Fitting an antibody to a response regulator receiver protein

A protein surface that mixes acids, bases and nonpolar side chains poses a difficult problem, because a binder must replace the water around each charge it buries while also matching the shape of the oily patches. The target here, a response regulator receiver protein from the Terrabacteria group, presented such a surface to an antibody Fv. All structures and binding outcomes were computed predictions, and none was checked by experiment.

Target sequence: MLVPNHSPLILVVEDAPDNQVLVEQVFQDSGYQVTCIQDGQAALDWLETNHPNLILLDLSLPEIDGWEVARQLKASDRTAQIPIIAVTAHAMKGDKESAIASGCDDYLTKPLDIDLLEACVKLWLDKQWEEDS

Starting antibody: VH: QVQLQESGAELMKPGASVKLSCKTSGYNYPNYDIEWLKQRPGHGLEWVGEIDPALNIIKYNEKFKGRATFTADTSSNMAYMQLSSLTTEDSAIYYCARIDYKPGILESYWGQGTSVTVSS VL: DIVMTQSPSSLSVSAGEKVTLSCKSSQSLLNEPGNENNVAWYQQKPGQAPKLLIYGASTRASGVPDRFTGSGSGTDFTLTISSVQAEDLAVYYCQNRFTDTLTFGAGTKLELK

The predicted pose of the binder on its target:
Amino acid sequence: MLVPNHSPLILVVEDAPDNQVLVEQVFQDSGYQVTCIQDGQAALDWLETNHPNLILLDLSLPEIDGWEVARQLKASDRTAQIPIIAVTAHAMKGDKESAIASGCDDYLTKPLDIDLLEACVKLWLDKQWEEDS
Amino acid sequence: QVQLQESGAELMKPGASVKLSCKTSGYNYPNYDIEWLKQRPGHGLEWVGEIDPALNIIKYNEKFKGRATFTADTSSNMAYMQLSSLTTEDSAIYYCARIDYKPGILESYWGQGTSVTVSS
Amino acid sequence: DIVMTQSPSSLSVSAGEKVTLSCKSSQSLLNEPGNENNVAWYQQKPGQAPKLLIYGASTRASGVPDRFTGSGSGTDFTLTISSVQAEDLAVYYCQNRFTDTLTFGAGTKLELK
């Protein structure tokens, strides 16, 4: 699907192929541009030259240090304002609070509920547009 | 500045239902959870549950499940707790609170509390 | 549900003394992926709503004086007031913020002689 020049760009940091396919389908159907990256350092490298409107960041997988990605992005003025939605298999209140403490703006649990995913992403993209105006 | 303004005191009879309100201001309400807490005279604090106003994700303490109902009206910045089948053990002060991190800052904001008295 | 056990239930001290309040949980509150003990401490003065003092077992909330120190890990947590002042007269609660039910301890009442 071709996406207009002004369509929001979402960076998805996720290494599980089934989750990538699900998220790509949902976001493309919503008219968003999507870039998927499987590695935390690769995501940080990509962000040196790219500026997404939102980051969907999987914290659950051991091969991606999502906690460190979130901390680095919020420590840099260039990327600190980009919304980060954490995705994790851990559903406890402490998991959410720890993710927020590391720099994430919001939190979703696996398995991803398509409706909640769409609603959460739209919420944070709409907030970004309000702040840019 | 962040404010949570709770509804006024309630005098109730056993078996009735009460609906408490919490009006939020000074922040973007849908972005933050609202927690509800109970404090009986001579007792400590008890967490009743919480609501995510944007996504309508609700968690209840099992002691209140089936009797407590949380709702949110994001267009009017209101959170509500309804408690049904009241007994004298429900006589307490009820708080709404926003107890969230922002990145790098721990903040909490509490309403002033609503006194509910249940007597026959 | 996680049980939070506070001790003592009350204590009476002179101004300027050091006090130590204990809070023990029935299960570990260490969030291992985040490396954070999800424990909070609250101060409640008479007639007021509770006020957050400490989060993450040891992080002071904004505006909290440095005489308040939280410590501990896993199941054993401590709030220390290094030099008690008259305005510290309150009930102090610890709270589990790790699990789905955010349980409180029964509180410790601090009184000044």

Residues were numbered sequentially along each chain. Each mutant was made from, and compared with, the best design so far, called the parent.

The first mutant combined heavy-chain L to Y at position 55 with light-chain E to K at 36 and T to N at 99. Heavy-chain L55, in CDR-H2, had rested against target A119 and C120, while the other two had only grazed the target. The combination was expected to weaken binding greatly. No reliable bound arrangement emerged, so contacts could not explain the loss.

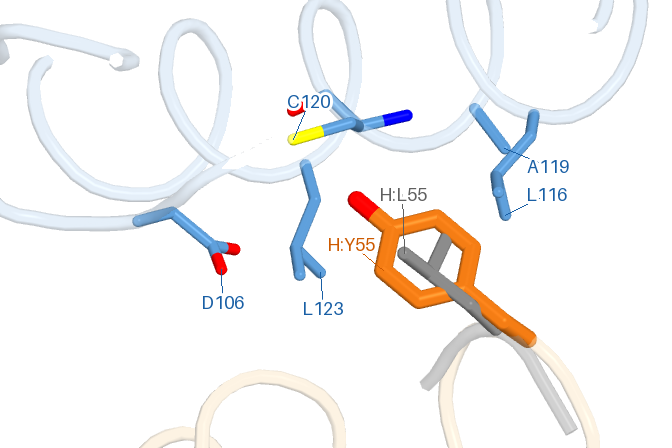
Heavy-chain L to Y at position 55, with the old side chain gray, the new one orange, and target D106, L116, A119, C120 and L123 blue. In every panel, a dashed line is a polar contact in that particular model; the discussion ignores those that don't recur across predictions.

Next came heavy-chain L to R at position 106, a CDR-H3 site without steady target contact. This was likely a wash for predicted binding, and the parent stayed. The arginine merely brushed target A101, apparently finding no charged partner.

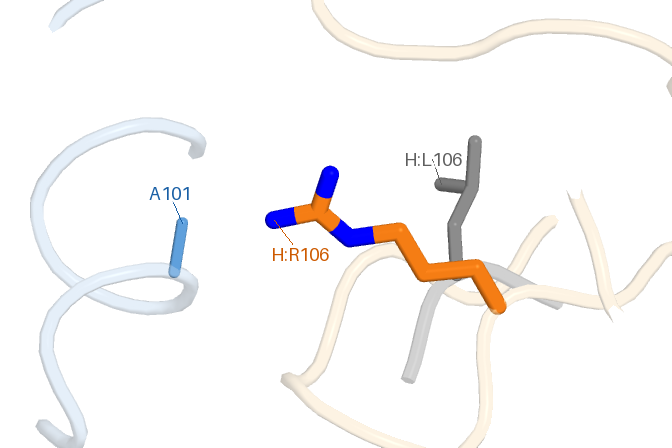
Heavy-chain L to R at position 106, beside target A101.

Heavy-chain L to D at position 55 was paired with light-chain N to Q at 38. The leucine had touched target A119 and C120, and the asparagine target G94. The pair probably impaired binding severely, according to the prediction, and was dropped. Its placement was uncertain, though putting an acid against a nonpolar patch could have been costly.

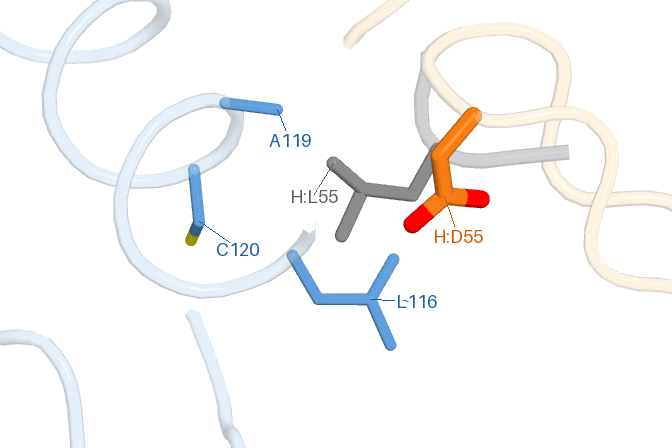
Heavy-chain L to D at position 55, overlaid on the parent's pose near target L116, A119 and C120.

Heavy-chain D to E at position 33 lengthened a CDR-H1 acid that formed salt bridges with target K93 and K96. In silico, the replacement raised affinity, and this mutant became the parent. Both bridges persisted, and light-chain D100 gained a hydrogen bond to the backbone of target K93. The extra methylene may have let the surrounding loops settle more comfortably in this design.

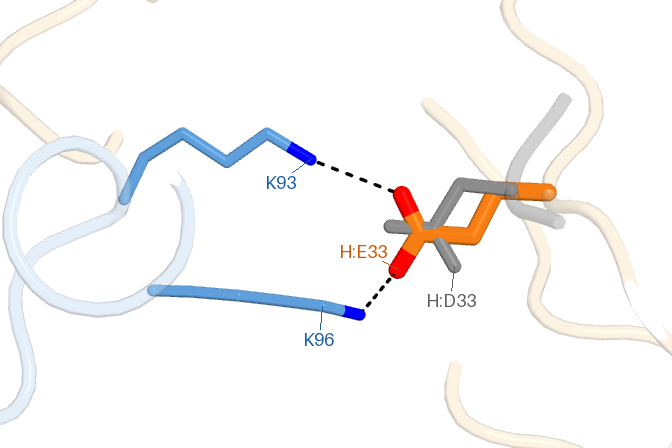
Heavy-chain D to E at position 33, with target K93 and K96.

Heavy-chain E to D at position 35 shortened an acid lying near the like charge of target E97. Swapped into the parent, it left predicted binding about the same and was not kept. The aspartate made no steady target contact, so any relief from repulsion seemed to count for little.

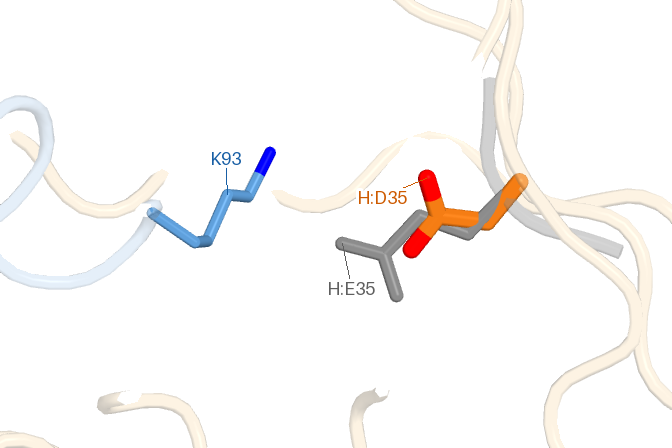
Heavy-chain E to D at position 35, with target K93.

Another mutant joined heavy-chain L to F at position 55 to light-chain R to Y at 97. The leucine had leaned on target A119 and C120, while the CDR-L3 arginine had formed a salt bridge with target E97 and a backbone hydrogen bond with G94. The pair was expected to weaken binding sharply and was discarded. No dependable structure resulted, leaving both added bulk and the lost charge as possible causes.

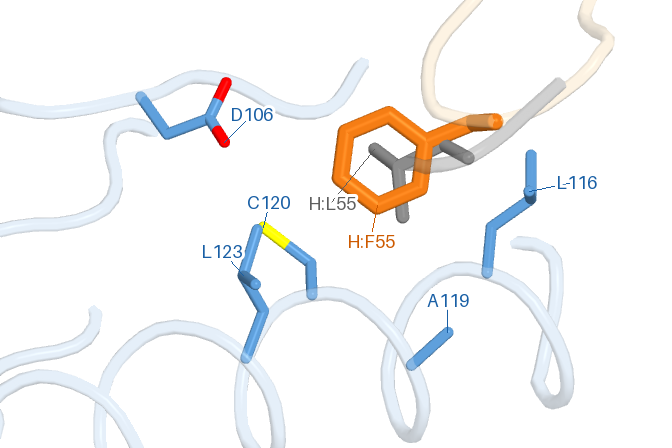
Heavy-chain L to F at position 55, near target L116, A119, C120 and L123.

Heavy-chain E to D at position 33 then accompanied light-chain N to G at 31 and G to D at 34. The glutamate had bridged target K93 and K96, the asparagine had hydrogen-bonded to target G94 and D95, and the glycine had skimmed target W67 and S98. This was likely a major setback for predicted binding, and the parent stood. The complex could not be modelled with confidence, so the lost asparagine bonds were only a suspect.

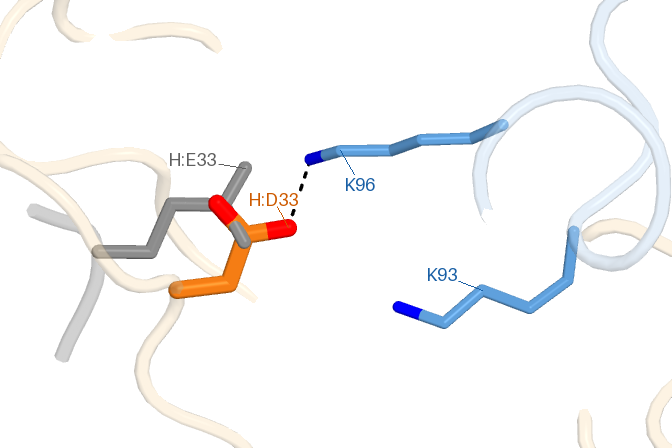
Heavy-chain E to D at position 33, with target K93 and K96.

A light-chain mutant carried G to P at position 34, T to W at 99 and D to Q at 100. The glycine and threonine had made only glancing contacts, whereas the aspartate had hydrogen-bonded to the backbone of target K93. The set probably impaired modelled binding greatly and was rejected. Proline pressed against target W67 and S98, and tryptophan against M92, but glutamine held no steady contact, and light-chain N31 and E36 lost their packing against target S98. The new nonpolar contacts apparently did not repay those losses.

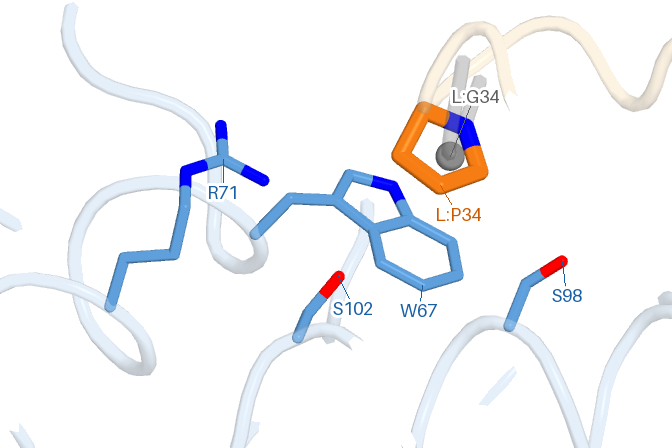
Light-chain G to P at position 34, with target W67, R71, S98 and S102.

Heavy-chain P to Y at position 30 and D to R at 52 altered two residues with no steady target contact in the parent. In silico, they raised affinity greatly, and both were carried forward. The arginine formed a salt bridge with target D106, despite lying near K96. The tyrosine lay against target L123 and K127 and hydrogen-bonded to E130, while heavy-chain N31 gained contacts with target D105 and W124. Offering target D106 an opposite charge plausibly helped, but neither replacement was tested alone.

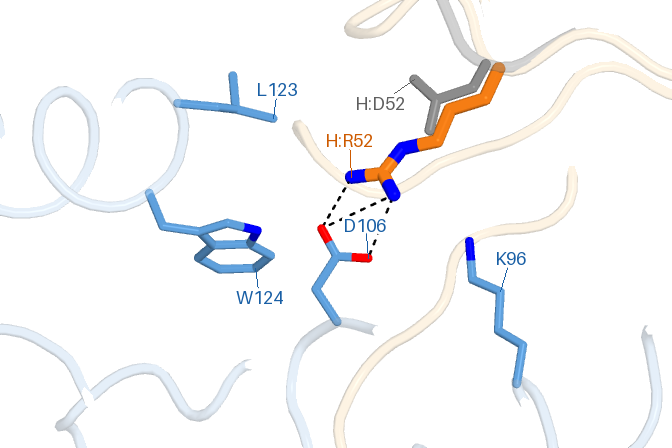
Heavy-chain D to R at position 52, with target K96, D106, L123 and W124.

Heavy-chain L to R at position 106 was tried on this parent, where the leucine lightly touched target E97. Swapped in, it impaired predicted binding and was not retained. Arginine again only grazed target A101. Some contacts appeared elsewhere, but heavy-chain Y101 lost those with target K93 and K96, and heavy-chain L55 lost target L123. The unpaired charge may have unsettled this parent's fit more than the earlier one's.

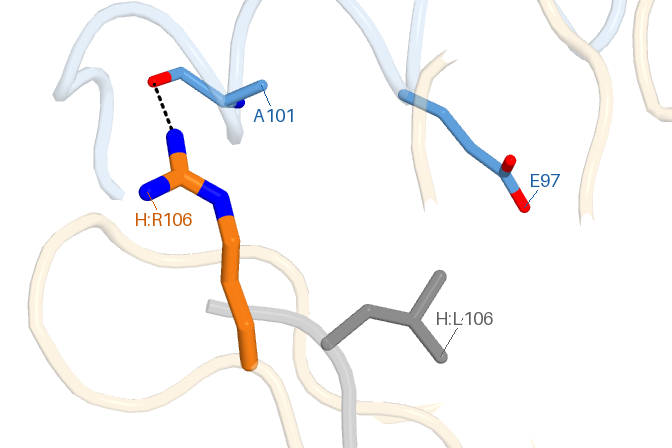
Heavy-chain L to R at position 106, with target E97 and A101.

Light-chain E to S at position 36 shrank a CDR-L1 side chain that rested on target S98. It was expected to leave binding about as it was, and the parent remained. Serine hydrogen-bonded to target S98, but bonds from other residues to target E130 and G94 disappeared, perhaps cancelling the gain.

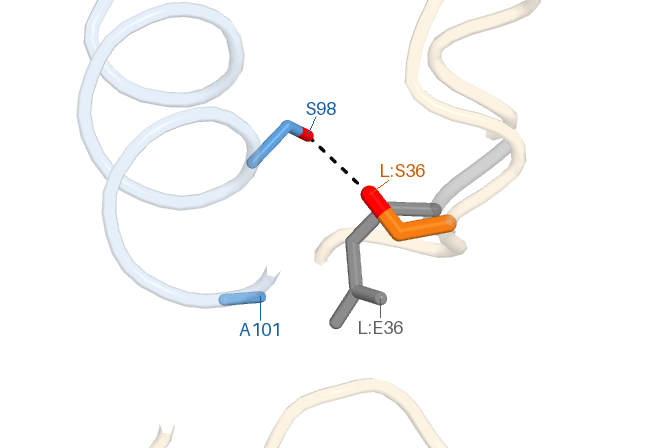
Light-chain E to S at position 36, with target S98 and A101.

Heavy-chain L to R at position 55 came with light-chain G to K at 34. The leucine by then covered target L116, A119, C120 and L123, while the glycine skimmed target W67 and S98. The pair was likely a large setback for predicted binding and was dropped. Arginine reached target D106 and the Y107 backbone, but heavy-chain A54 and I57 lost their nonpolar contacts. Lysine met target W67 and S98, close to the positive R71. Disrupted packing and repulsion may have outweighed the new salt bridge.

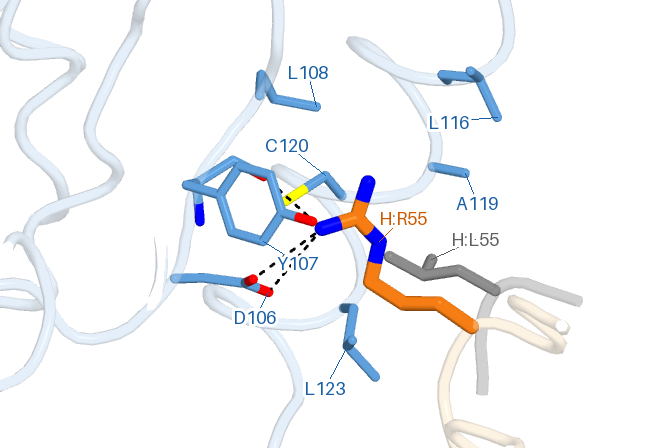
Heavy-chain L to R at position 55, with target D106, Y107, L116, C120 and L123.

The next mutant combined heavy-chain E to I at position 50 and L to K at 55 with light-chain D to A at 100. The glutamate had formed a salt bridge with target K93, the leucine had covered the nonpolar patch, and the aspartate had brushed target A91 to K93. Together the replacements probably impaired modelled binding severely, and none was kept. No trustworthy pose emerged, though removing a partner of target K93 and charging the patch were both plausible costs.

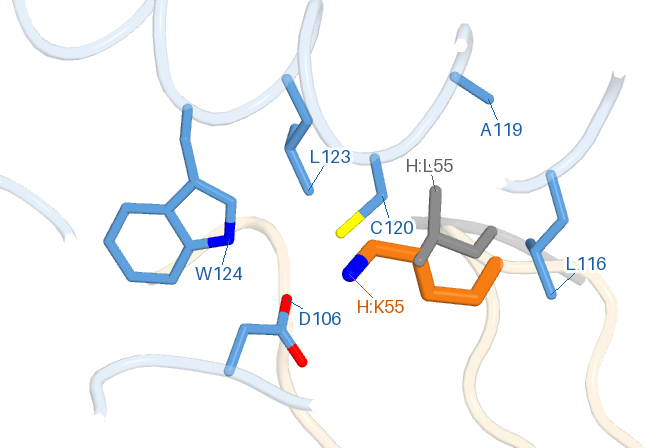
Heavy-chain L to K at position 55, overlaid on the parent's pose near target L116, A119, C120 and L123.

A heavy-chain mutant carried Y to S at position 29, Y to P at 30 and G to F at 104. Heavy-chain Y29 had grazed target W124 and K127, and its neighbour had contacted target L123, K127 and E130. The glycine had shared a backbone hydrogen bond with target I100. In silico, the set raised affinity and became the parent. Phenylalanine kept that bond and added contacts with target K74, S102 and G103. The restored proline nestled against target L123, W124 and K127, while serine made no steady contact. Broader CDR-H3 packing may have helped, although its share was not isolated.

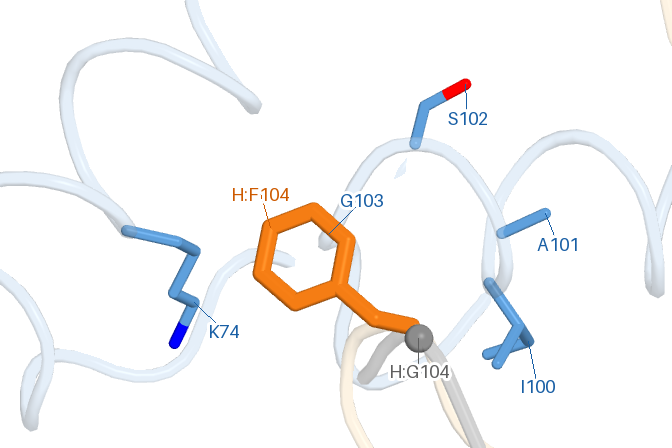
Heavy-chain G to F at position 104, with target K74, I100, S102 and G103.

Heavy-chain E to D at position 33 and K to R at 102 were combined with light-chain F to L at 98. The old residues had, respectively, bridged target K93 and K96, grazed I100, and shared a backbone hydrogen bond with G94. Swapped into the parent, the replacements left predicted binding about the same and were not adopted. Aspartate kept both bridges, arginine still only grazed target I100, and leucine touched target M92 while bonding through its backbone to K93 and G94. The essential chemistry seemed preserved, suggesting that glutamate's earlier advantage depended on context or was offset here.

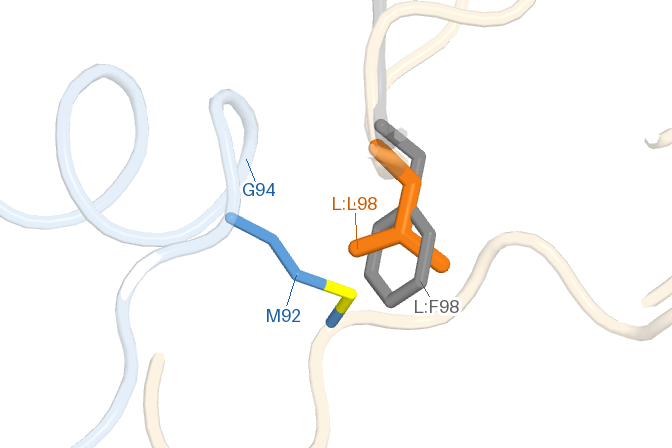
Light-chain F to L at position 98, with target M92 and G94.

The best design overall carried heavy-chain Y to S at position 29, D to E at 33, D to R at 52 and G to F at 104. It had a confidently modelled interface and was predicted to bind far better than the starting antibody.

Final antibody: VH: QVQLQESGAELMKPGASVKLSCKTSGYNSPNYEIEWLKQRPGHGLEWVGEIRPALNIIKYNEKFKGRATFTADTSSNMAYMQLSSLTTEDSAIYYCARIDYKPFILESYWGQGTSVTVSS VL: DIVMTQSPSSLSVSAGEKVTLSCKSSQSLLNEPGNENNVAWYQQKPGQAPKLLIYGASTRASGVPDRFTGSGSGTDFTLTISSVQAEDLAVYYCQNRFTDTLTFGAGTKLELK

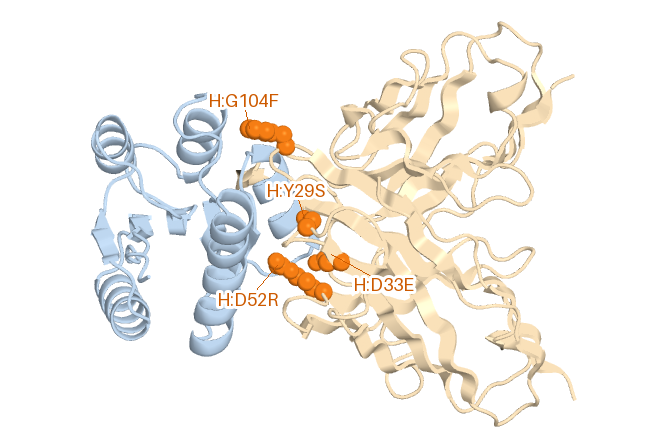
The final complex, with the target pale blue, the antibody pale orange and side chains that differ from the start as orange spheres.

The predictions favored acids at heavy-chain 33 and 50 for target K93, with the former also reaching K96. They favored arginines at heavy-chain 52 and light-chain 97, opposite target D106 and E97 respectively. Nonpolar heavy-chain P30, A54, L55 and I57 suited the target helix from L116 to K127, and aromatic heavy-chain Y101 and F104 covered the region around target I100. Light-chain N31 and N38 supplied hydrogen bonds to target D95 and S98, while the CDR-L3 backbone held target G94. The predictions discouraged removing these polar partners or adding charges that found none. Every mutant with a charged or aromatic residue at heavy-chain 55 fared far worse, always alongside other replacements, so leucine remained the best-supported choice there.